Student: The target is a helix-turn-helix transcriptional regulator from Chitinophaga, possibly just one domain of it, and the binder is a nanobody, numbered sequentially along its chain.

Target: MIYLPNIISKMPTYNRIKAVLALKRVKNDQLAEALGVTPGAVSTWCRNFKQPSIEKLYEIARFLNVEATALLNPVSEVDE

Starting design: QVQLQESGGGLVQAGGSLRLSCAASGRSVSDFGMGWYRQAPGKERELVATILRDGRLYYADSVRGRFTIARDNAKNTVYLQMNSLNPEDTAVYYCNARELTGGGYGMEHYWGQGTQVTVSS

Co-folded model of the target and the binder:
Amino acid sequence: MIYLPNIISKMPTYNRIKAVLALKRVKNDQLAEALGVTPGAVSTWCRNFKQPSIEKLYEIARFLNVEATALLNPVSEVDE
Amino acid sequence: QVQLQESGGGLVQAGGSLRLSCAASGRSVSDFGMGWYRQAPGKERELVATILRDGRLYYADSVRGRFTIARDNAKNTVYLQMNSLNPEDTAVYYCNARELTGGGYGMEHYWGQGTQVTVSS
């Protein structure tokens, strides 16, 4: 078996949506259903492959009953 | 397959109230996440409120505290009670039903034809 080395790209993690979903015991499909977006879109946010718009971030925060700032990493943790 | 028909729109003075209805046929409203969207001229359609299949609710910030979404399974109907209306609420309001597809990775949307709400100052 040939095992290629993993190419681990360091993508900045701007949002903490995945962590807050886990804390609130909310699944991706529940968030998707609530906001009328696809579970795939939620997955891309959770993996930080794409970011929600500012407006969408506030929608997520309202649904999860958290401050919008709780869904963001501090600037010092994003600097790379 | 579900068909959705909105009603209850009209002209109302600022500060007033309206109740929109969305009657469904073909399938039960309890099979879907149900929502209301609105679209003002020149703007994108925006989500106003959702009631999940398990009864959990979502409201846009602009309507929280003023609008209430409710589901009546016996009448197969979803309602939007709109209180304290202001001119910024003027829009066509669309009923929406959605269900997960593709093993939970996709979503199908079903739309009504829309009902006009006009709030005069």
């Amino acid at each position: 078996m040939i095992y290629l080395p993993n190419i681990i790209s360091k993508m900045p993690t701007y949002n903490r949506i995945k962590a807050v979903l886990a804390l609130k015991r909310v699944k991706n499909d529940q968030l998707a259903e609530a906001l009328g977006v696809t579970p795939g879109a939620v997955s891309t946010w959770c993996r930080n492959f794409k970011q929600p718009s500012i407006e969408k971030l506030y929608e997520i925060a309202r649904f999860l009953n958290v401050e919008a700032t709780a869904l963001l990493n501090p600037v010092s943790e994003v600097d790379e | 397959q579900v068909q959705l028909q909105e009603s209850g729109g009209g002209l109302v003075q600022a500060g007033g109230s309206l109740r929109l209805s969305c009657a469904a046929s073909g399938r039960s409203v309890s099979d879907f996440g149900m929502g209301w969207y609105r679209q003002a001229p020149g703007k994108e359609r925006e989500l106003v409120a959702t009631i999940l299949r398990d009864g959990r609710l979502y409201y846009a910030d602009s309507v929280r505290g003023r609008f209430t979404i409710a589901r009546d399974n016996a009448k197969n109907t979803v309602y939007l009670q709109m209180n304290s209306l202001n001119p910024e609420d003027t829009a066509v309001y669309y009923c929406n039903a959605r269900e997960l597809t593709g093993g939970g990775y996709g979503m199908e949307h079903y739309w009504g034809q829309g009902t006009q709400v006009t709030v005069s100052s």

How does this design sit on the target?

Tutor: The prediction cannot place it with any confidence. All structures and outcomes here come from computation, not from experimental measurement. Each step makes one edit to the incumbent, the best design so far.

Student: What does Y58T, in the binder's CDR2, do?

Tutor: It is predicted to be deleterious. A broad aromatic ring gives way to a small polar side chain, but neither version has a reliable pose, so no lost contact can be named.

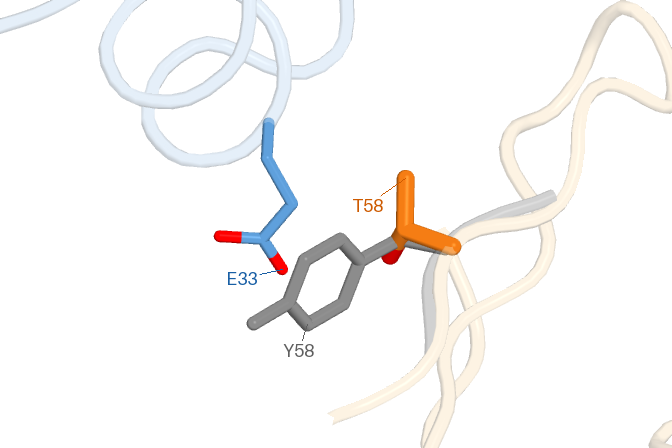
Y58T near target Glu33, with the old binder laid onto the new pose; in close-ups the old side chain is gray, the new one orange and target residues blue. Here and below, any dashes link polar atoms that lie close in one sampled model; only those that persist from model to model count as bonds in the text.

Student: And R98S, in CDR3?

Tutor: The calculation disfavors it. Serine gives up arginine's reach and positive charge, and the binder's placement stays uncertain.

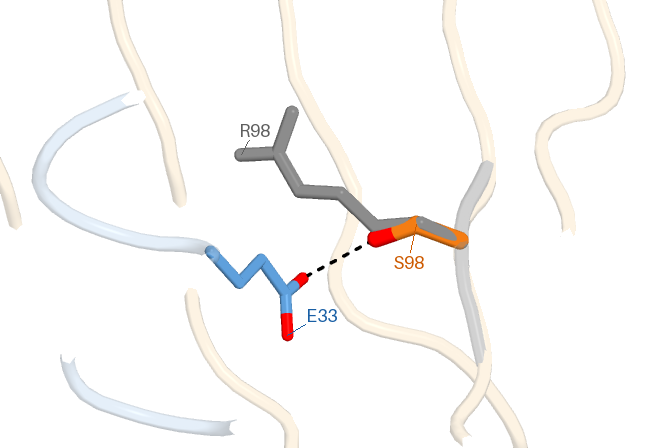
R98S near target Glu33, with the old binder laid onto the new pose.

Student: What about G106K, further along that loop?

Tutor: That gives a poorer predicted binder. Lysine adds bulk and charge where there was no side chain, and no dependable interface appears.

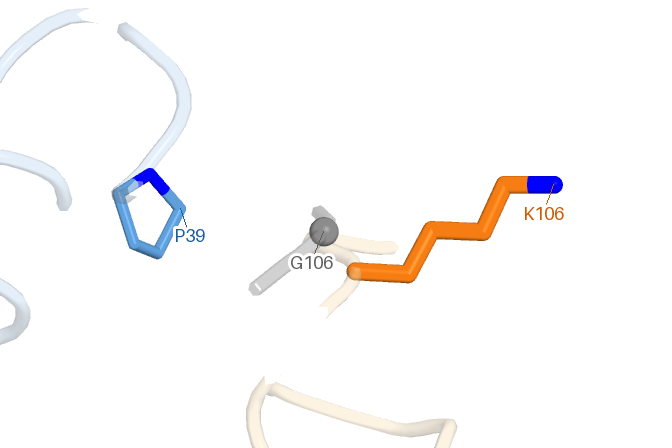
G106K, shown with target Pro39.

Student: How does L57E in CDR2 fare?

Tutor: It is expected to reduce affinity. A hydrophobic side chain becomes acidic, but without a settled pose the contacts cannot explain the result.

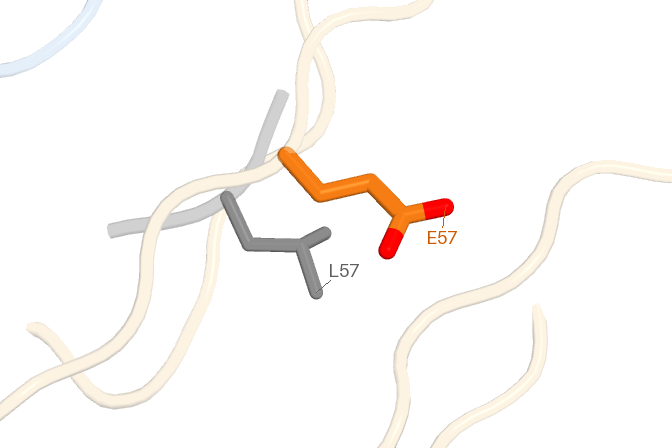
L57E, with no target residue close enough to be drawn.

Student: What happens with L100G in CDR3?

Tutor: It is disfavored by the calculation. Glycine removes a hydrophobic side chain and generally loosens a loop. Either might matter, though the pose is too uncertain to tell.

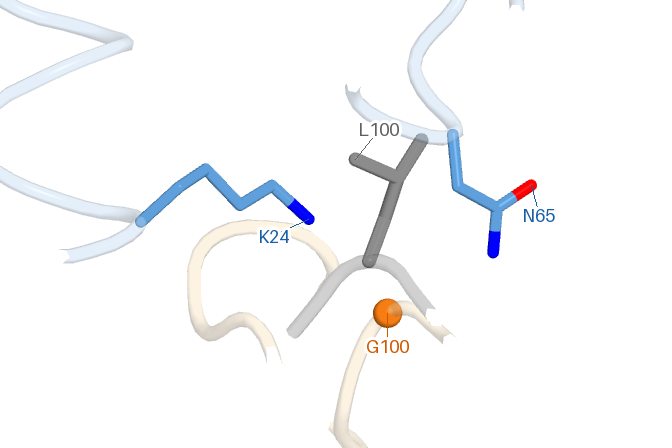
L100G near target Lys24 and Asn65, with the old binder laid onto the new pose.

Student: And L52M, in CDR2?

Tutor: The prediction is deleterious. Methionine is still hydrophobic, though unbranched and more flexible, and the binder remains without a clear site.

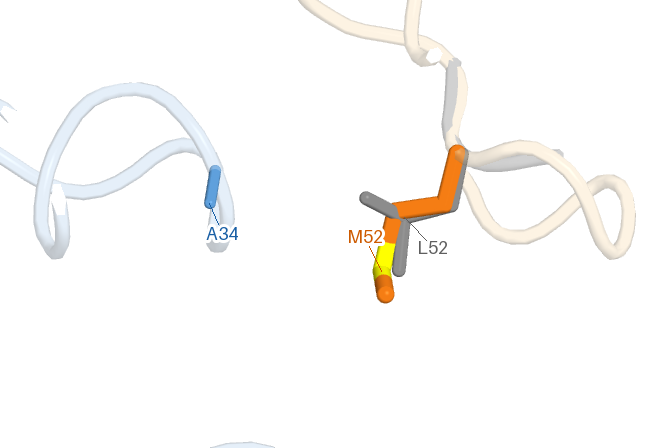
L52M near target Ala34, with the old binder laid onto the new pose.

Student: What does R56Y do in the same loop?

Tutor: Predicted affinity falls. Trading a positive charge for an aromatic ring yields no trustworthy arrangement of the two proteins.

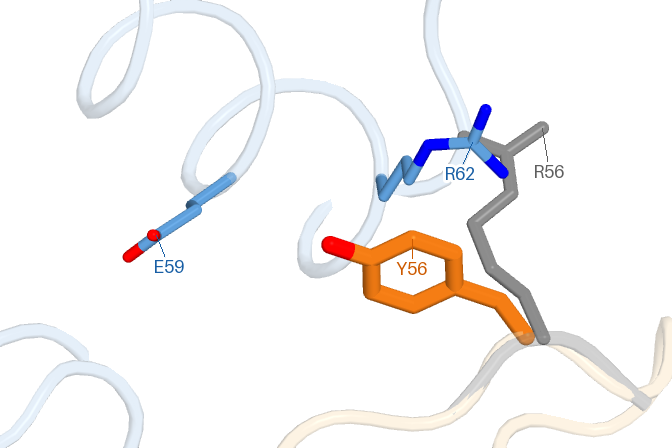
R56Y near target Glu59 and Arg62, with the old binder laid onto the new pose.

Student: How about L52Y?

Tutor: It too is a poorer predicted binder, again with no firm pose. Neither a flexible chain nor a large ring improves on leucine in this background.

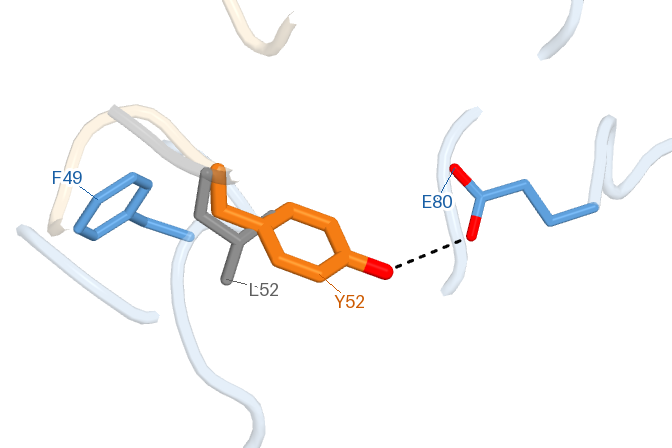
L52Y near target Phe49 and Glu80, with the old binder laid onto the new pose.

Student: What comes of Y58L?

Tutor: The calculation goes against it. Leucine keeps some hydrophobic character but lacks the ring and hydroxyl, and the docking stays unresolved.

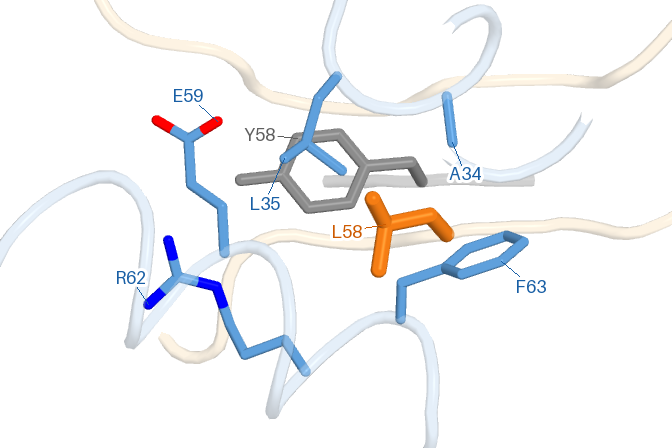
Y58L, shown with target Ala34, Leu35, Glu59, Arg62 and Phe63.

Student: And G33E, in CDR1?

Tutor: It is predicted to be deleterious. It introduces a fairly long, negatively charged side chain, with no reliable contacts to show why that hurts.

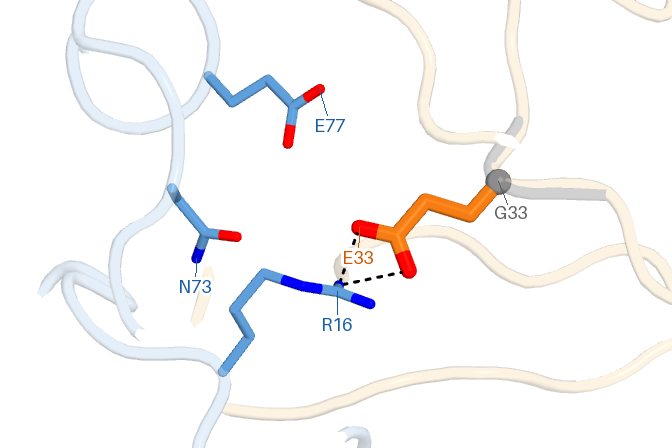
G33E near target Arg16, Asn73 and Glu77, with the old binder laid onto the new pose.

Student: What about G106V?

Tutor: Affinity is expected to drop. Branched valine restricts the backbone much more than glycine does, and the pose remains doubtful.

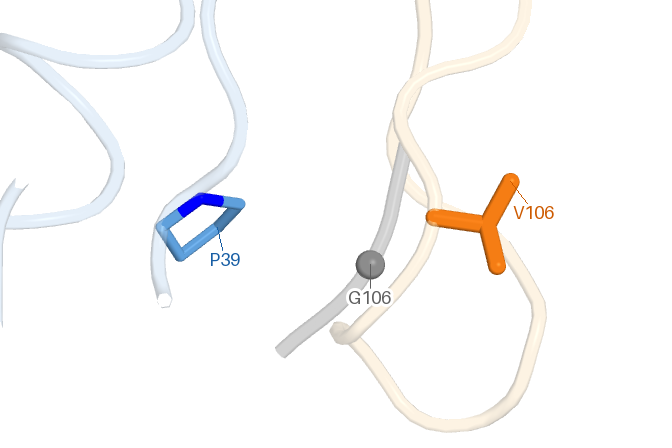
G106V, shown with target Pro39.

Student: How does Y58R turn out?

Tutor: It is disfavored in the calculation. A long cationic side chain replaces the ring, and the binder still has no convincing place on the target.

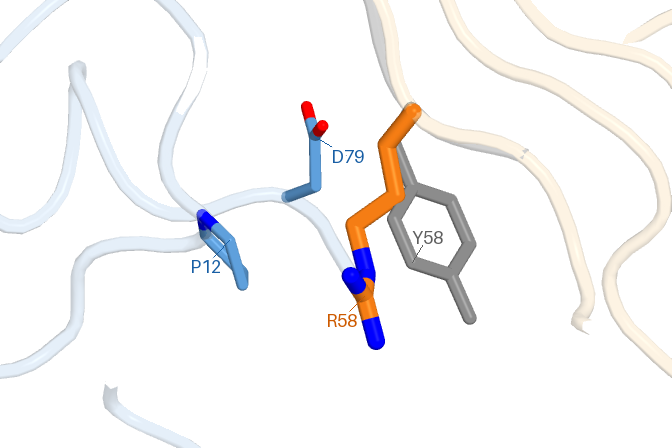
Y58R near target Pro12 and Asp79, with the old binder laid onto the new pose.

Student: And Y58N?

Tutor: Another poorer predicted binder, with no settled pose. Every replacement so far removes the aromatic ring, which hints that it matters. The starting design remains the incumbent.

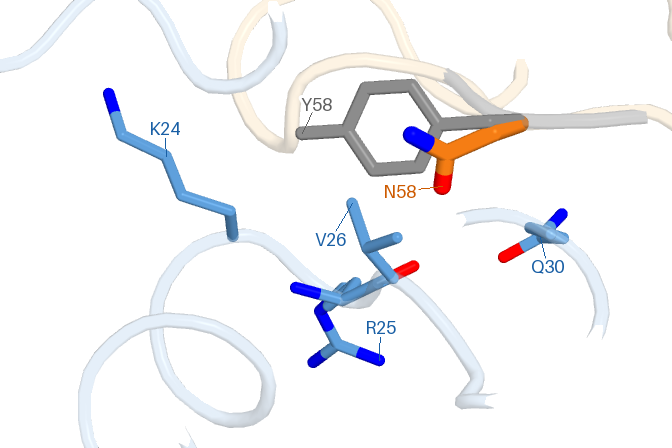
Y58N near target Lys24, Arg25, Val26 and Gln30, with the old binder laid onto the new pose.

Student: What does G33A do?

Tutor: It is predicted to be strongly beneficial and becomes the incumbent. The binder now has a defined pose, with its Ala33 resting against the target's Glu33. The added methyl group may fill a small space or steady the backbone. If this pose is representative, glutamate in the same place would have been bulky and faced a like charge, which could explain G33E.

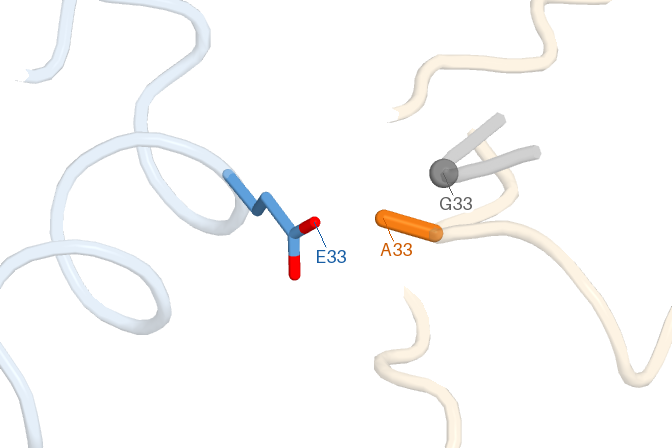
G33A, shown with target Glu33.

Student: With Ala33 in place, what about G106P?

Tutor: It is expected to reduce affinity, so it is dropped. The binder's Gly106 just grazes target Pro39, whereas proline keeps no consistent contact, and the binder's Leu100 loses its packing against target Glu33. Lysine, valine and proline have all fared worse here, suggesting that CDR3 needs glycine's small size or backbone freedom.

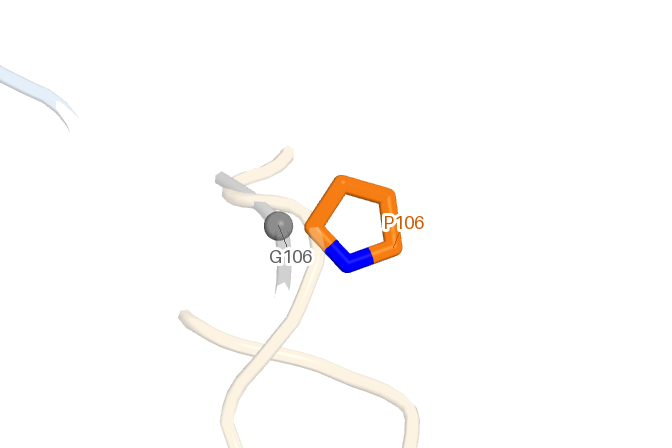
G106P, with no target residue close enough to be drawn.

Student: And Y59D, in CDR2?

Tutor: The calculation favors it, and it joins Ala33 in the incumbent. The binder's Tyr59 has no persistent contact with the target. Asp59 forms a salt bridge with target Arg62 and also hydrogen-bonds to it through its own backbone. The binder's Arg56 stops packing against target Phe63, but pairing an acid with the arginine apparently outweighs that loss.

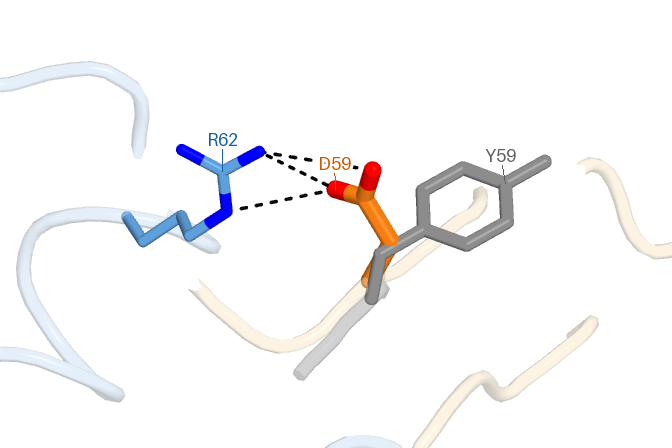
Y59D, shown with target Arg62.

Student: What does Y58L do in this background?

Tutor: It gives a much poorer predicted binder and is not kept. The binder's Tyr58 lies against target Leu35, Glu59, Arg62 and Phe63. Leucine retains Arg62 and Phe63 and picks up Ala34, but loses Leu35 and Glu59.

Elsewhere, the binder's Arg56 returns to target Phe63, and its Arg98 gains a hydrogen bond to the backbone of target Ala34, yet these do not compensate. The likely reading is that a broad, flat ring spans this patch better than leucine can, which also fits the earlier results for threonine, arginine and asparagine.

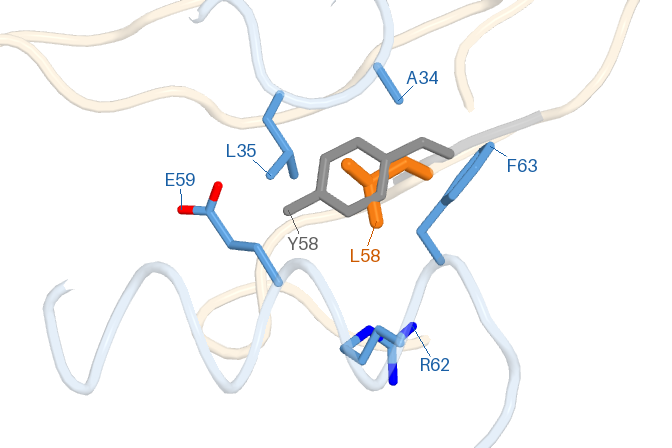
Y58L, shown with target Ala34, Leu35, Glu59, Arg62 and Phe63.

Student: What about L100I, in CDR3?

Tutor: It is expected to enhance affinity and is carried forward. Isoleucine packs against the same target residues as leucine: Asp29, Glu33 and Pro39. What is new is a hydrogen bond between the backbones of binder Tyr105 and target Gly40. Isoleucine branches closer to the main chain, which may shape the loop for that bond while preserving the packing that glycine could not supply.

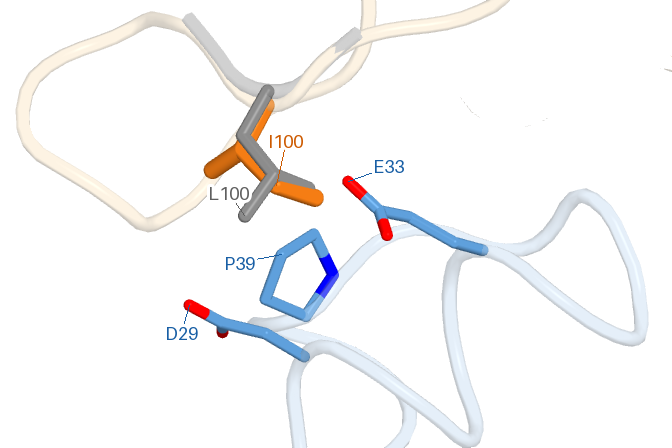
L100I, shown with target Asp29, Glu33 and Pro39.

Student: Which design is best overall?

Tutor: The one combining G33A, Y59D and L100I. It is a far better predicted binder than the start, and its interface is modelled with confidence.

Final design: QVQLQESGGGLVQAGGSLRLSCAASGRSVSDFAMGWYRQAPGKERELVATILRDGRLYDADSVRGRFTIARDNAKNTVYLQMNSLNPEDTAVYYCNAREITGGGYGMEHYWGQGTQVTVSS

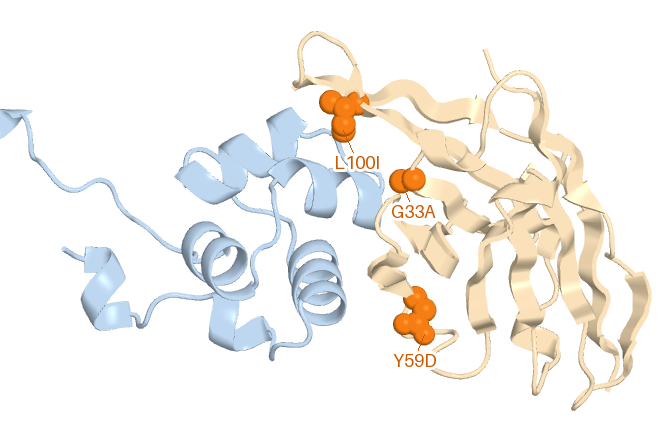
The whole final complex, with the target pale blue, the binder pale orange and the side chains that differ from the start as orange spheres.

Student: So what does this target want from a binder?

Tutor: The predictions favor close packing around the target helix bearing Glu33 and Ala34. From the binder, that means a small alanine at 33, leucine at 52 and a branched hydrophobic residue at 100, preferably isoleucine. The binder's Arg53 forms a salt bridge with target Glu33, and its Arg98 hydrogen-bonds to that residue's backbone.

Beside this, the predictions favor tyrosine at binder position 58, covering target Leu35, Arg62 and Phe63, and aspartate at 59, pairing with Arg62. The binder's framework Asp61 also pairs with that arginine, although its Arg64 brings a like charge close.

Other modelled contacts are untested by edits. Binder Leu47 meets target Leu35, binder Thr50 and Asp54 hydrogen-bond to the target's Ala34 backbone and Gln30 respectively, and binder Met107 lies along the target's Gly36 to Thr38 loop.

The calculations argue most clearly against removing the binder's Tyr58 ring or replacing its Gly106. They also disfavor an acid at binder position 33 or 57, glycine at 100 and the swaps tried at 52, 56 and 98, though those lessons are less certain because they come from designs with no reliable pose.